# Designing a minibinder against a DUF1871 family protein

The target was a DUF1871 family protein from Roseateles sp., possibly a single domain of it.

Target sequence: MNSGLHYDQALAIVGSAIQAWDPFGLAADGAPPDEYAQEVASIVARIPRCRSEAELAAAISGVFTESFESDTFTVANCSEPARRAYTGLVGAGLLQPA

Starting binder, 69 residues: MSFKLKEYKKKLSFEELREVMRVLYRNADRVLAGDYEALIREVRREVSADFSDEEIRALVEFVRERLRR

A model of the two together, with the target as the first chain:
């Protein structure tokens, strides 16, 4: 396993994308910036299996579906945070395009 | 018997779910206290989607468990 530095970088990149997405709009209602931290960690754990933006969107969709027990988090609905996170992860060398 | 939100939420659009979640998080104190009657009134006042009382209670319980985590 690569060092905790790579893990911390991935958490920061994915965390930034999920916070910017903020699917329930909770920041305006005073939610802390780490409200989605559980989901971010779960997504980062799935990154080694992701080789494309679409697979990252599926990972985000799966994590949010499990967390909120809802079928509203489709892959399509998760495409924006997936694009943002994918761009950051590839740019940091933490995910290699297939 | 545990409640599964997806059985109720499959009838909601993404925007409808977002609206109710925002109301509940805005009222986190009442959610943690389990003040269901007040929360049902707030949801009905602020959210245009038609939720049953039981659906609102299920969403409140879900948010409460999440806030405790």
């Amino acid at each position: 396993m690569n060092s905790g530095l790579h893990y911390d970088q991935a958490l920061a990149i994915v965390g930034s994308a999920i916070q910017a997405w903020d699917p329930f709009g909770l920041a305006a209602d005073g939610a802390p910036p780490d409200e989605y931290a559980q989901e971010v960690a779960s997504i980062v754990a799935r990154i080694p299996r992701c080789r494309s933006e679409a697979e990252l969107a599926a990972a985000i969709s799966g994590v949010f579906t499990e967390s909120f027990e809802s079928d509203t988090f489709t892959v399509a609905n998760c495409s924006e945070p997936a694009r943002r996170a994918y761009t950051g992860l590839v740019g940091a060398g933490l995910l290699q395009p297939a | 018997m545990s409640f599964k939100l997806k059985e109720y939420k499959k009838k909601l659009s993404f925007e409808e779910l977002r609206e109710v979640m925002r109301v509940l998080y805005r009222n986190a104190d009442r959610v943690l206290a389990g003040d269901y009657e007040a929360l049902i009134r707030e949801v009905r006042r602020e959210v245009s989607a038609d939720f049953s009382d039981e659906e609102i209670r299920a969403l409140v319980e879900f948010v409460r468990e999440r806030l405790r985590r």

The site lay across helices and loops of the target, taking in the stretches from Trp21 to Glu39 and from Ser67 to Asn77, where aromatic and acidic side chains are interspersed. All structures and outcomes here were computed, and none has been verified by experiment. Each design was made from the best one so far, called the working design, and compared with it. The starting binder could not be placed on the target with any confidence.

## K4Y/K10Y

K4Y/K10Y likely left complex formation about where it was. Both changes replaced a lysine with an aromatic ring in the binder's N-terminal loop. Tyr4 only grazed the target's Glu69 and Tyr10 found no lasting partner, so neither ring gained much surface to bury. The starting sequence remained the working design.

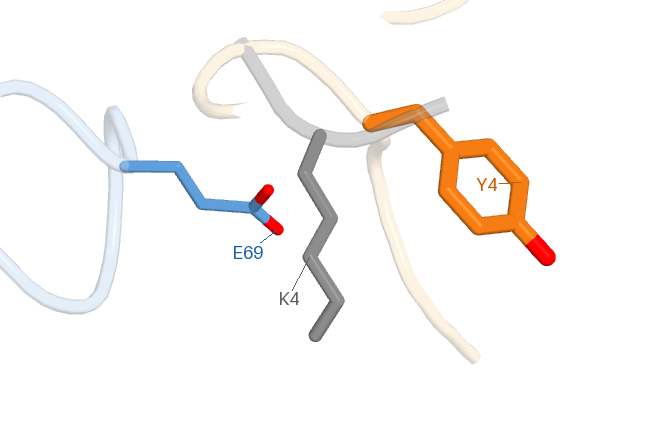
K4Y near the target's Glu69, with the old side chain in gray, the new one in orange and target residues in blue. These views use one predicted model apiece and draw its polar contacts as dashes; the text goes by what most predictions agree on, which may be fewer bonds.

## R18T/Y36F

Built into the working design, R18T/Y36F tightened predicted binding. The binder now had a defined position, with Thr18 of its first helix resting against the target's Pro23 and Phe24. A short side chain plausibly suited that nonpolar surface better than a long, charged arginine. Phe36, in the third helix, stayed off the target, though an indirect contribution could not be excluded. Both changes were carried forward.

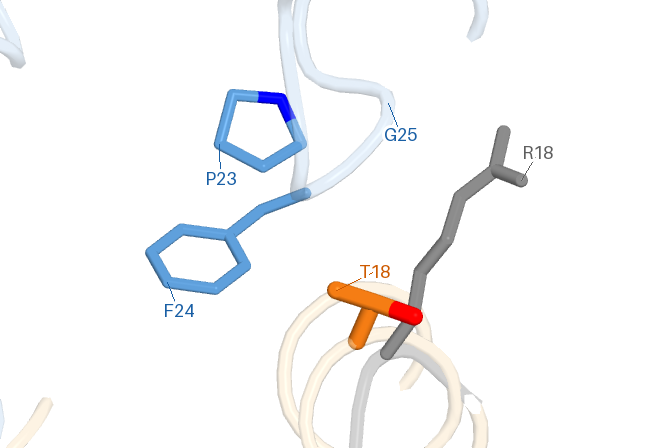
R18T with the target's Pro23, Phe24 and Gly25.

## R26G/R66K

The R26G/R66K variant was predicted to bind less tightly than the working design, and its placement became uncertain. The binder's Arg26 had leaned on the target's Asp29. Arg66, in the fourth helix, had formed salt bridges with the target's Glu35 and Glu39, hydrogen bonded to the Glu35 backbone and lain against Phe68. Lysine keeps the charge but lacks arginine's flat, multi-donor guanidinium group, while glycine can weaken a helix. Either could have been responsible, and the pair was dropped.

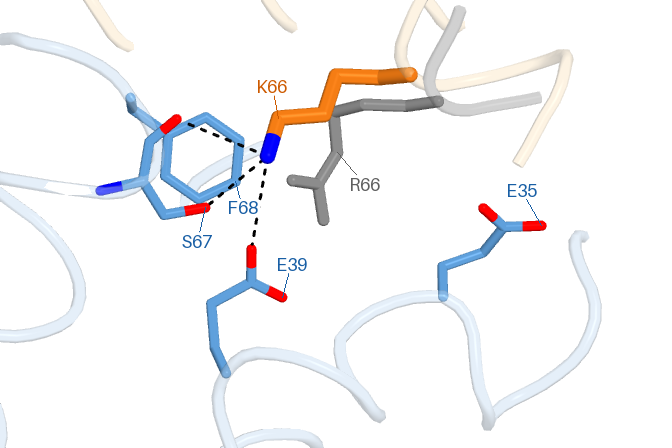
R66K with the target's Glu35, Glu39, Ser67 and Phe68.

## R66Q/L67H

In silico, R66Q/L67H looked like a large downgrade, leaving no reliable binding mode. Neutral glutamine could not reproduce Arg66's salt bridges to the target's Glu35 and Glu39. Next door, histidine replaced a leucine that had only brushed that same Glu35. The lost charge was the more obvious suspect, but the two effects were not separated.

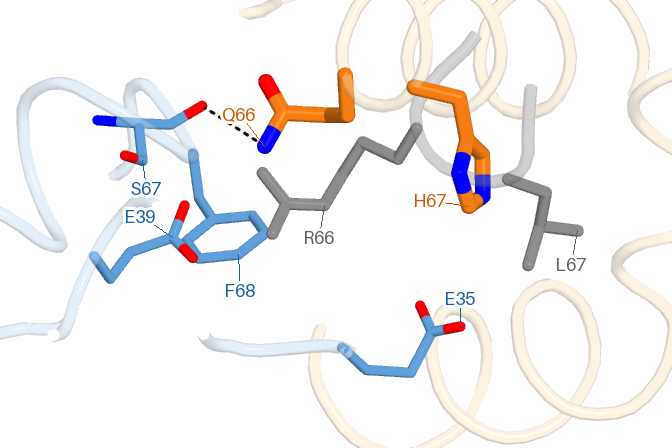
R66Q and L67H with the target's Glu35, Glu39, Ser67 and Phe68.

## F14L/M21F/F51L

For F14L/M21F/F51L, binding was expected to fall sharply, and no convincing complex emerged. In the binder's first helix, Phe14 had nestled among the target's Trp21, Thr72, Phe73 and Asn77, while Met21 had fitted against Phe24 and Phe68. Leucine may have underfilled the first space, and a rigid ring may have crowded the second. Phe51, in a loop away from the interface, could have mattered through the fold.

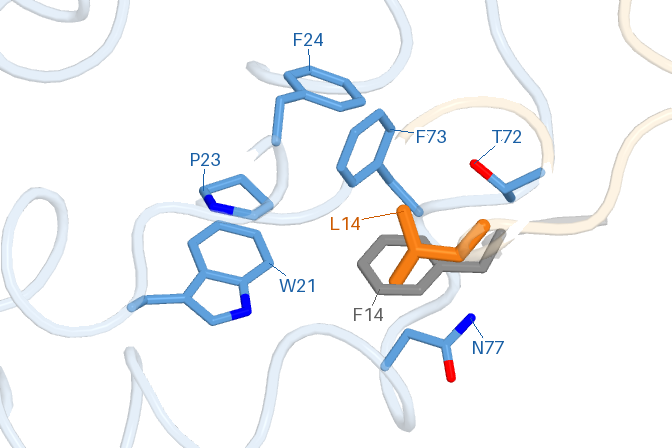
F14L with the target's Trp21, Pro23, Phe24, Thr72, Phe73 and Asn77.

## K6R/R66F

If tested, K6R/R66F should come out far behind the working design. Its position on the target was unresolved. The binder's loop residue Lys6 had rested on the target's Glu69, and arginine there at least conserved the charge. Phenylalanine at 66 might have met the target's Phe68, but it offered nothing to the carboxylates of Glu35 and Glu39, which seemed the likelier problem.

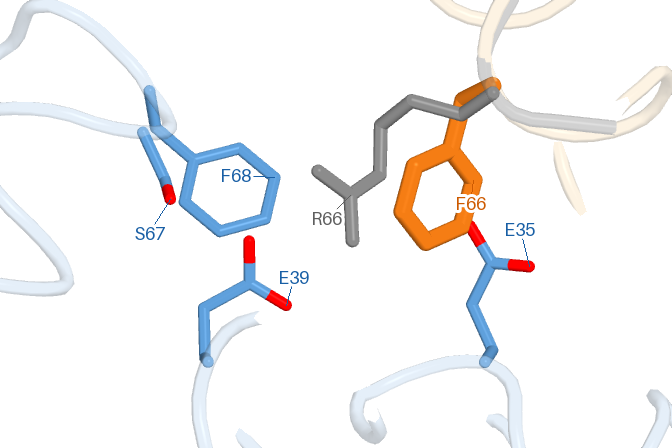
R66F, with the variant laid onto the earlier design's pose, beside the target's Glu35, Glu39, Ser67 and Phe68.

## M1S/L17F

M1S/L17F likely favored complex formation, and by a wide margin. Leu17, in the binder's first helix, had reached only the target's Phe73. Phenylalanine kept that contact and extended to Phe24, Phe68 and Ser70, apparently filling an aromatic hollow that leucine had left partly empty. The N-terminal residue stayed clear of the target as either methionine or serine, so the contacts pointed to Phe17, although it was never tried alone. This became the working design.

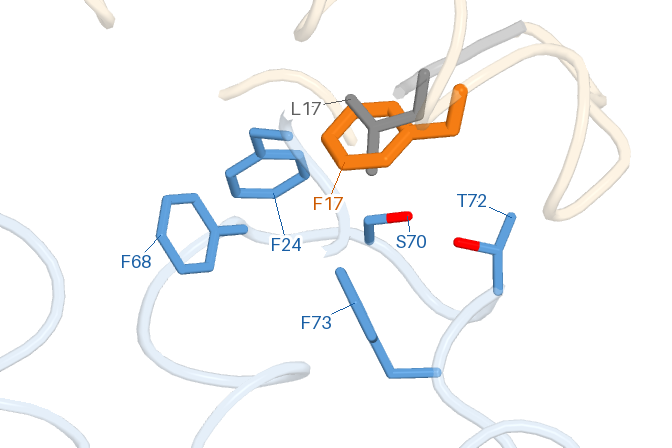
L17F with the target's Phe24, Phe68, Ser70, Thr72 and Phe73.

## K4S/K11N

Introduced into the working design, K4S/K11N roughly preserved predicted binding. Serine gave up the contact between the binder's Lys4 and the target's Glu69, and loop position 11 had no persistent partner before or after. The Lys4 contact therefore appeared dispensable. With nothing gained, the working design stood.

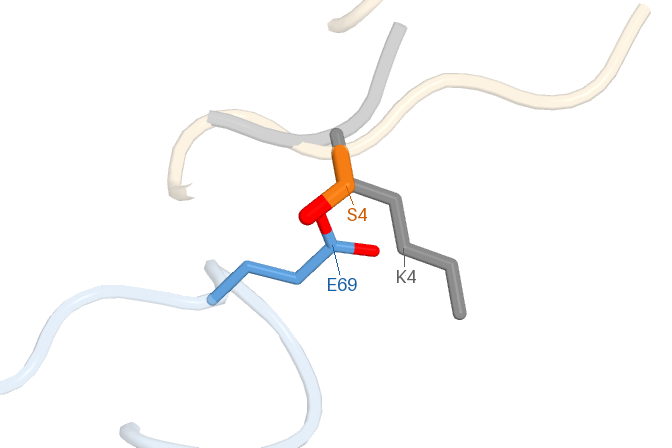
K4S near the target's Glu69.

## K4S/R66E

The K4S/R66E variant was predicted to bind far less tightly than the working design and could not be placed reliably. Because K4S had just been tolerated, this comparison came close to isolating R66E. Glutamate put a negative charge where arginine had bridged the target's Glu35 and Glu39, presumably turning attraction into repulsion.

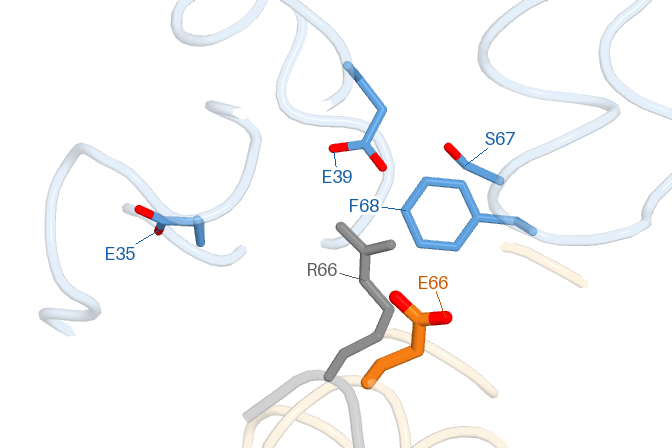
R66E with the target's Glu35, Glu39, Ser67 and Phe68.

## D29E/D35E

Computationally, D29E/D35E looked like a wash. These were the binder's own aspartates, in its second helix and a following loop, and neither engaged the target before or after being lengthened. The binder's Arg22 picked up a contact with the target's Gly25, to no evident benefit. The changes were not kept.

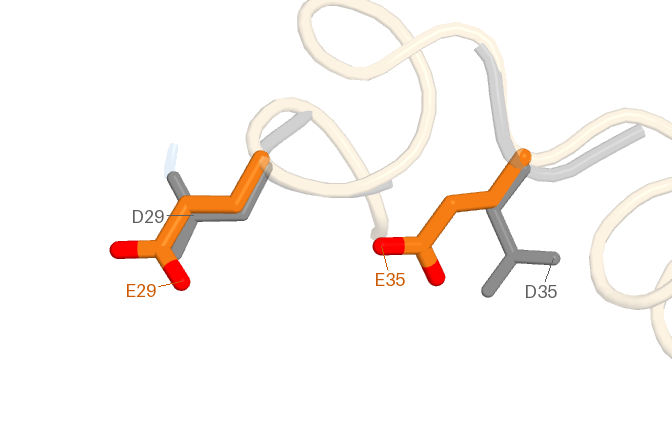
D29E and D35E, with no target residue close enough to be drawn.

## K4E/R26V/R66A

With K4E/R26V/R66A, expected binding dropped steeply. Glu4 lost touch with the target's Glu69, Val26 settled against the target's Asp29, and Ala66 retained none of arginine's interactions. The binder's Tyr25 also let go of the target's Glu35, and Arg22 traded its hydrogen bond to the Pro23 backbone for a salt bridge with Asp29. Phe62 newly reached Glu69. The pattern suggested an interface that had shifted once its hold on Glu35 was gone.

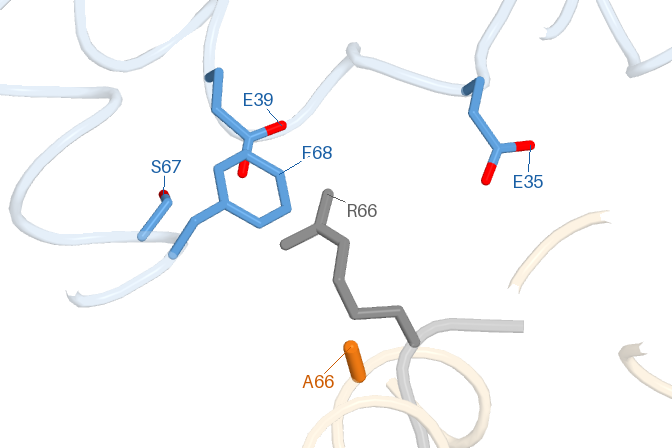
R66A with the target's Glu35, Glu39, Ser67 and Phe68.

## T18F/R69Q

In a test, T18F/R69Q would be expected to trail the working design badly. No dependable arrangement of the complex was found. Thr18 had sat against the target's Pro23 and Phe24, and a bulky ring may not have fitted, consistent with the earlier gain when arginine left this position. However, the binder's terminal Arg69 had hydrogen bonded to the target's Glu35 backbone, so its replacement could also have contributed.

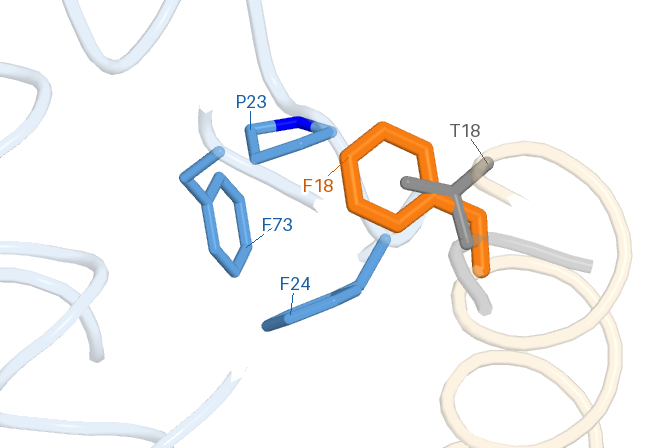
T18F with the target's Pro23, Phe24 and Phe73.

## L12F/R22I/R26L

L12F/R22I/R26L likely disfavored complex formation strongly. Phe12, in the binder's N-terminal loop, skimmed the target's Thr72 just as leucine had. In the first helix, Ile22 still met the target's Phe24 but could not donate arginine's hydrogen bond to the Pro23 backbone, and Leu26 lost a faint contact with Asp29. The missing hydrogen bond was the clearest difference, though it may not explain so large a decline.

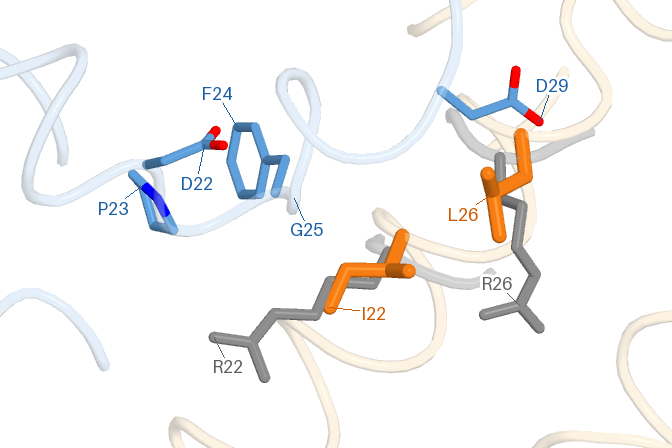
R22I and R26L with the target's Asp22, Pro23, Phe24, Gly25 and Asp29.

## K6E/R66Q/R69N

Added to the working design, K6E/R66Q/R69N greatly loosened predicted binding. Together the changes stripped positive charge from a binder facing an acidic surface. Glu6 kept only a slight touch on the target's Glu69, Gln66 exchanged arginine's interactions for a hydrogen bond to the Ser67 backbone, and Asn69 disengaged.

Elsewhere, the binder's Met21 left the target's Phe68 and Tyr25 left Glu35. New contacts from Lys9 to the Phe68 backbone and from Phe62 to Glu69 evidently did not compensate.

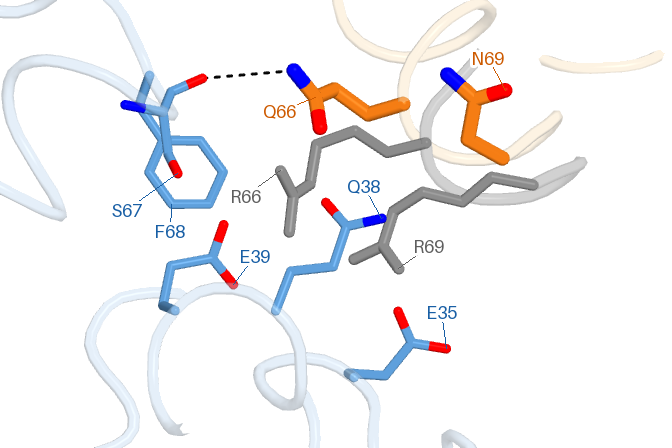
R66Q and R69N with the target's Glu35, Gln38, Glu39, Ser67 and Phe68.

## F17Q/R22F/R66L

The F17Q/R22F/R66L variant was modelled as binding much more weakly than the working design, with no trustworthy position on the target. Glutamine put a polar group among the target's Phe24, Phe68 and Phe73. Phe22 had no side-chain donor for the Pro23 backbone, and Leu66 had no charge for Glu35 and Glu39. Each was a plausible mismatch, and their shares could not be told apart.

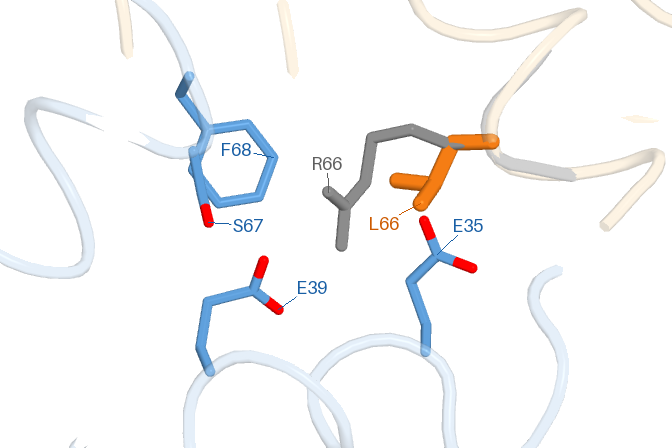
R66L, with the variant laid onto the earlier design's pose, beside the target's Glu35, Glu39, Ser67 and Phe68.

## Y25R/R26K

By computation, Y25R/R26K was a major step down, and the binding mode became unclear. Tyr25, in the binder's first helix, had lain against the target's Phe24, Leu26 and Glu35 while hydrogen bonding to that glutamate. Arginine might have paired with the acid but probably could not replace the ring. Lys26 was a conservative change at a marginal contact with the target's Asp29. Extra positive charge was apparently not useful everywhere.

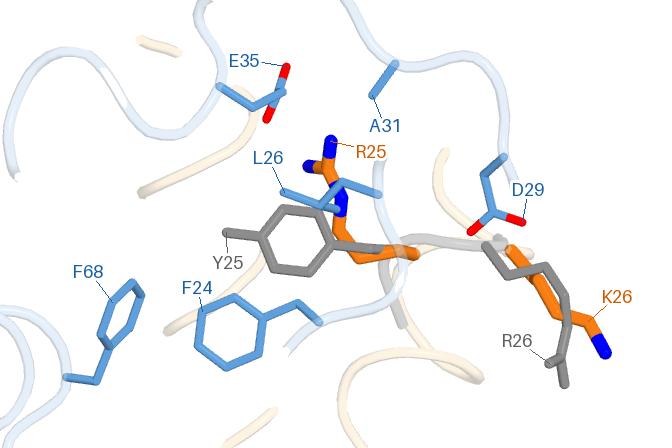
Y25R and R26K with the target's Phe24, Leu26, Asp29, Ala31, Glu35 and Phe68.

## F62Y/L67H

For F62Y/L67H, the prediction was a large fall in binding. In the binder's fourth helix, Tyr62 kept phenylalanine's contact with the target's Phe68 and added a hydrogen bond to the Ser67 backbone. His67 hydrogen bonded to the target's Glu35, where leucine had lightly touched Pro32 and Glu35. The contacts did not explain the loss. One possibility was that shedding water from these polar groups cost more than the new bonds returned.

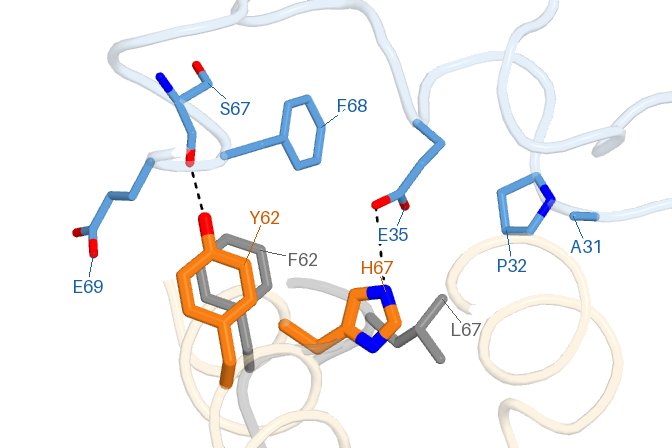
F62Y and L67H with the target's Ala31, Pro32, Glu35, Ser67, Phe68 and Glu69.

## K9V/E65R/R68L

If tested, K9V/E65R/R68L should come out ahead of the working design. None of these binder positions, 9 in the N-terminal loop and 65 and 68 in the fourth helix, held a steady contact with the target before or after. Nearby, however, the binder's Arg69 gained a salt bridge with the target's Glu35, and Phe62 reached the target's Glu69. The effect was presumably indirect, perhaps through the seating of the fourth helix, and could not be assigned to one change. All three were kept.

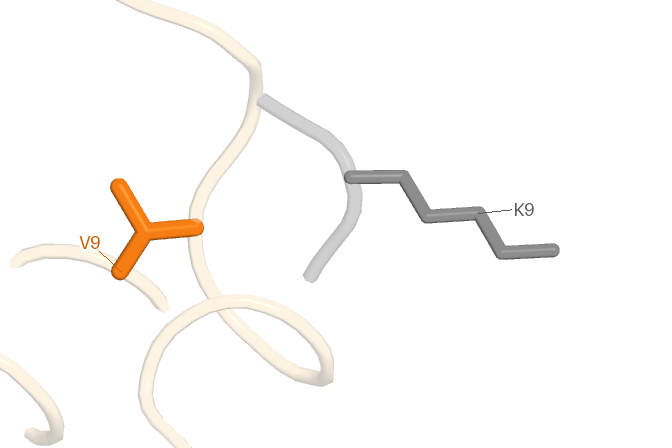
K9V, with the old binder laid onto the new pose and no target residue close enough to be drawn.

## The resulting binder

That last design was the best overall. It carried M1S/K9V/L17F/R18T/Y36F/E65R/R68L, had a confidently modelled interface and was predicted to bind far better than the starting sequence.

Final sequence: SSFKLKEYVKKLSFEEFTEVMRVLYRNADRVLAGDFEALIREVRREVSADFSDEEIRALVEFVRRRLLR

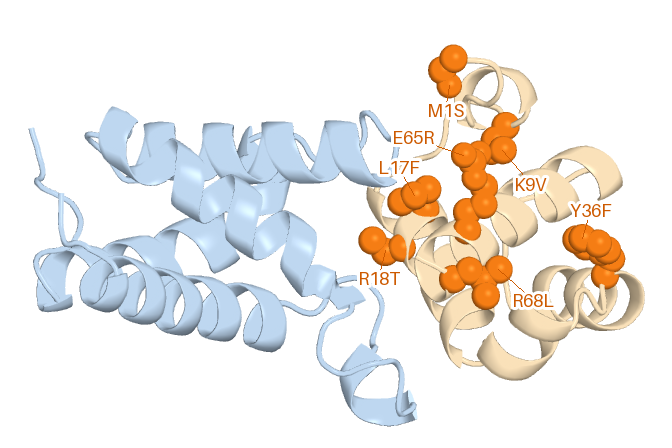
The whole final complex, with the target in pale blue, the binder in pale orange and side chains that differ from the start as orange spheres.

## What this target wants from a binder

The predictions favored a first helix that filled the target's aromatic surface: Phe14 against Trp21 and Phe73, Phe17 among Phe24, Phe68 and Phe73, flexible Met21 against Phe24 and Phe68, and a small residue, Thr18, against Pro23. Further along, they favored Arg22 as a donor to the Pro23 backbone and Tyr25 for both ring packing and a hydrogen bond to Glu35.

At the target's acidic patch, they favored arginine. The binder's Arg66 bridged Glu35 and Glu39, and every design that replaced it did worse, even the one with lysine. Arg69 added bonds to Glu35 and Gln38. Nonpolar Phe62 and Leu67 flanked Arg66, meeting the target's Phe68 and Pro32. At the margins, the binder's Leu5 backbone hydrogen bonded to Glu69 and Arg26 rested on Asp29, while binder positions 4, 10, 11, 29 and 35 tolerated some substitution.

The predictions argued most clearly against an acid at binder position 66. Since changes always came in groups, the other cautions were more tentative: avoid bulk at 18, the loss of rings at 14, 17 or 25, nonpolar residues at 22, and polar replacements at 62 and 67, even when they add hydrogen bonds.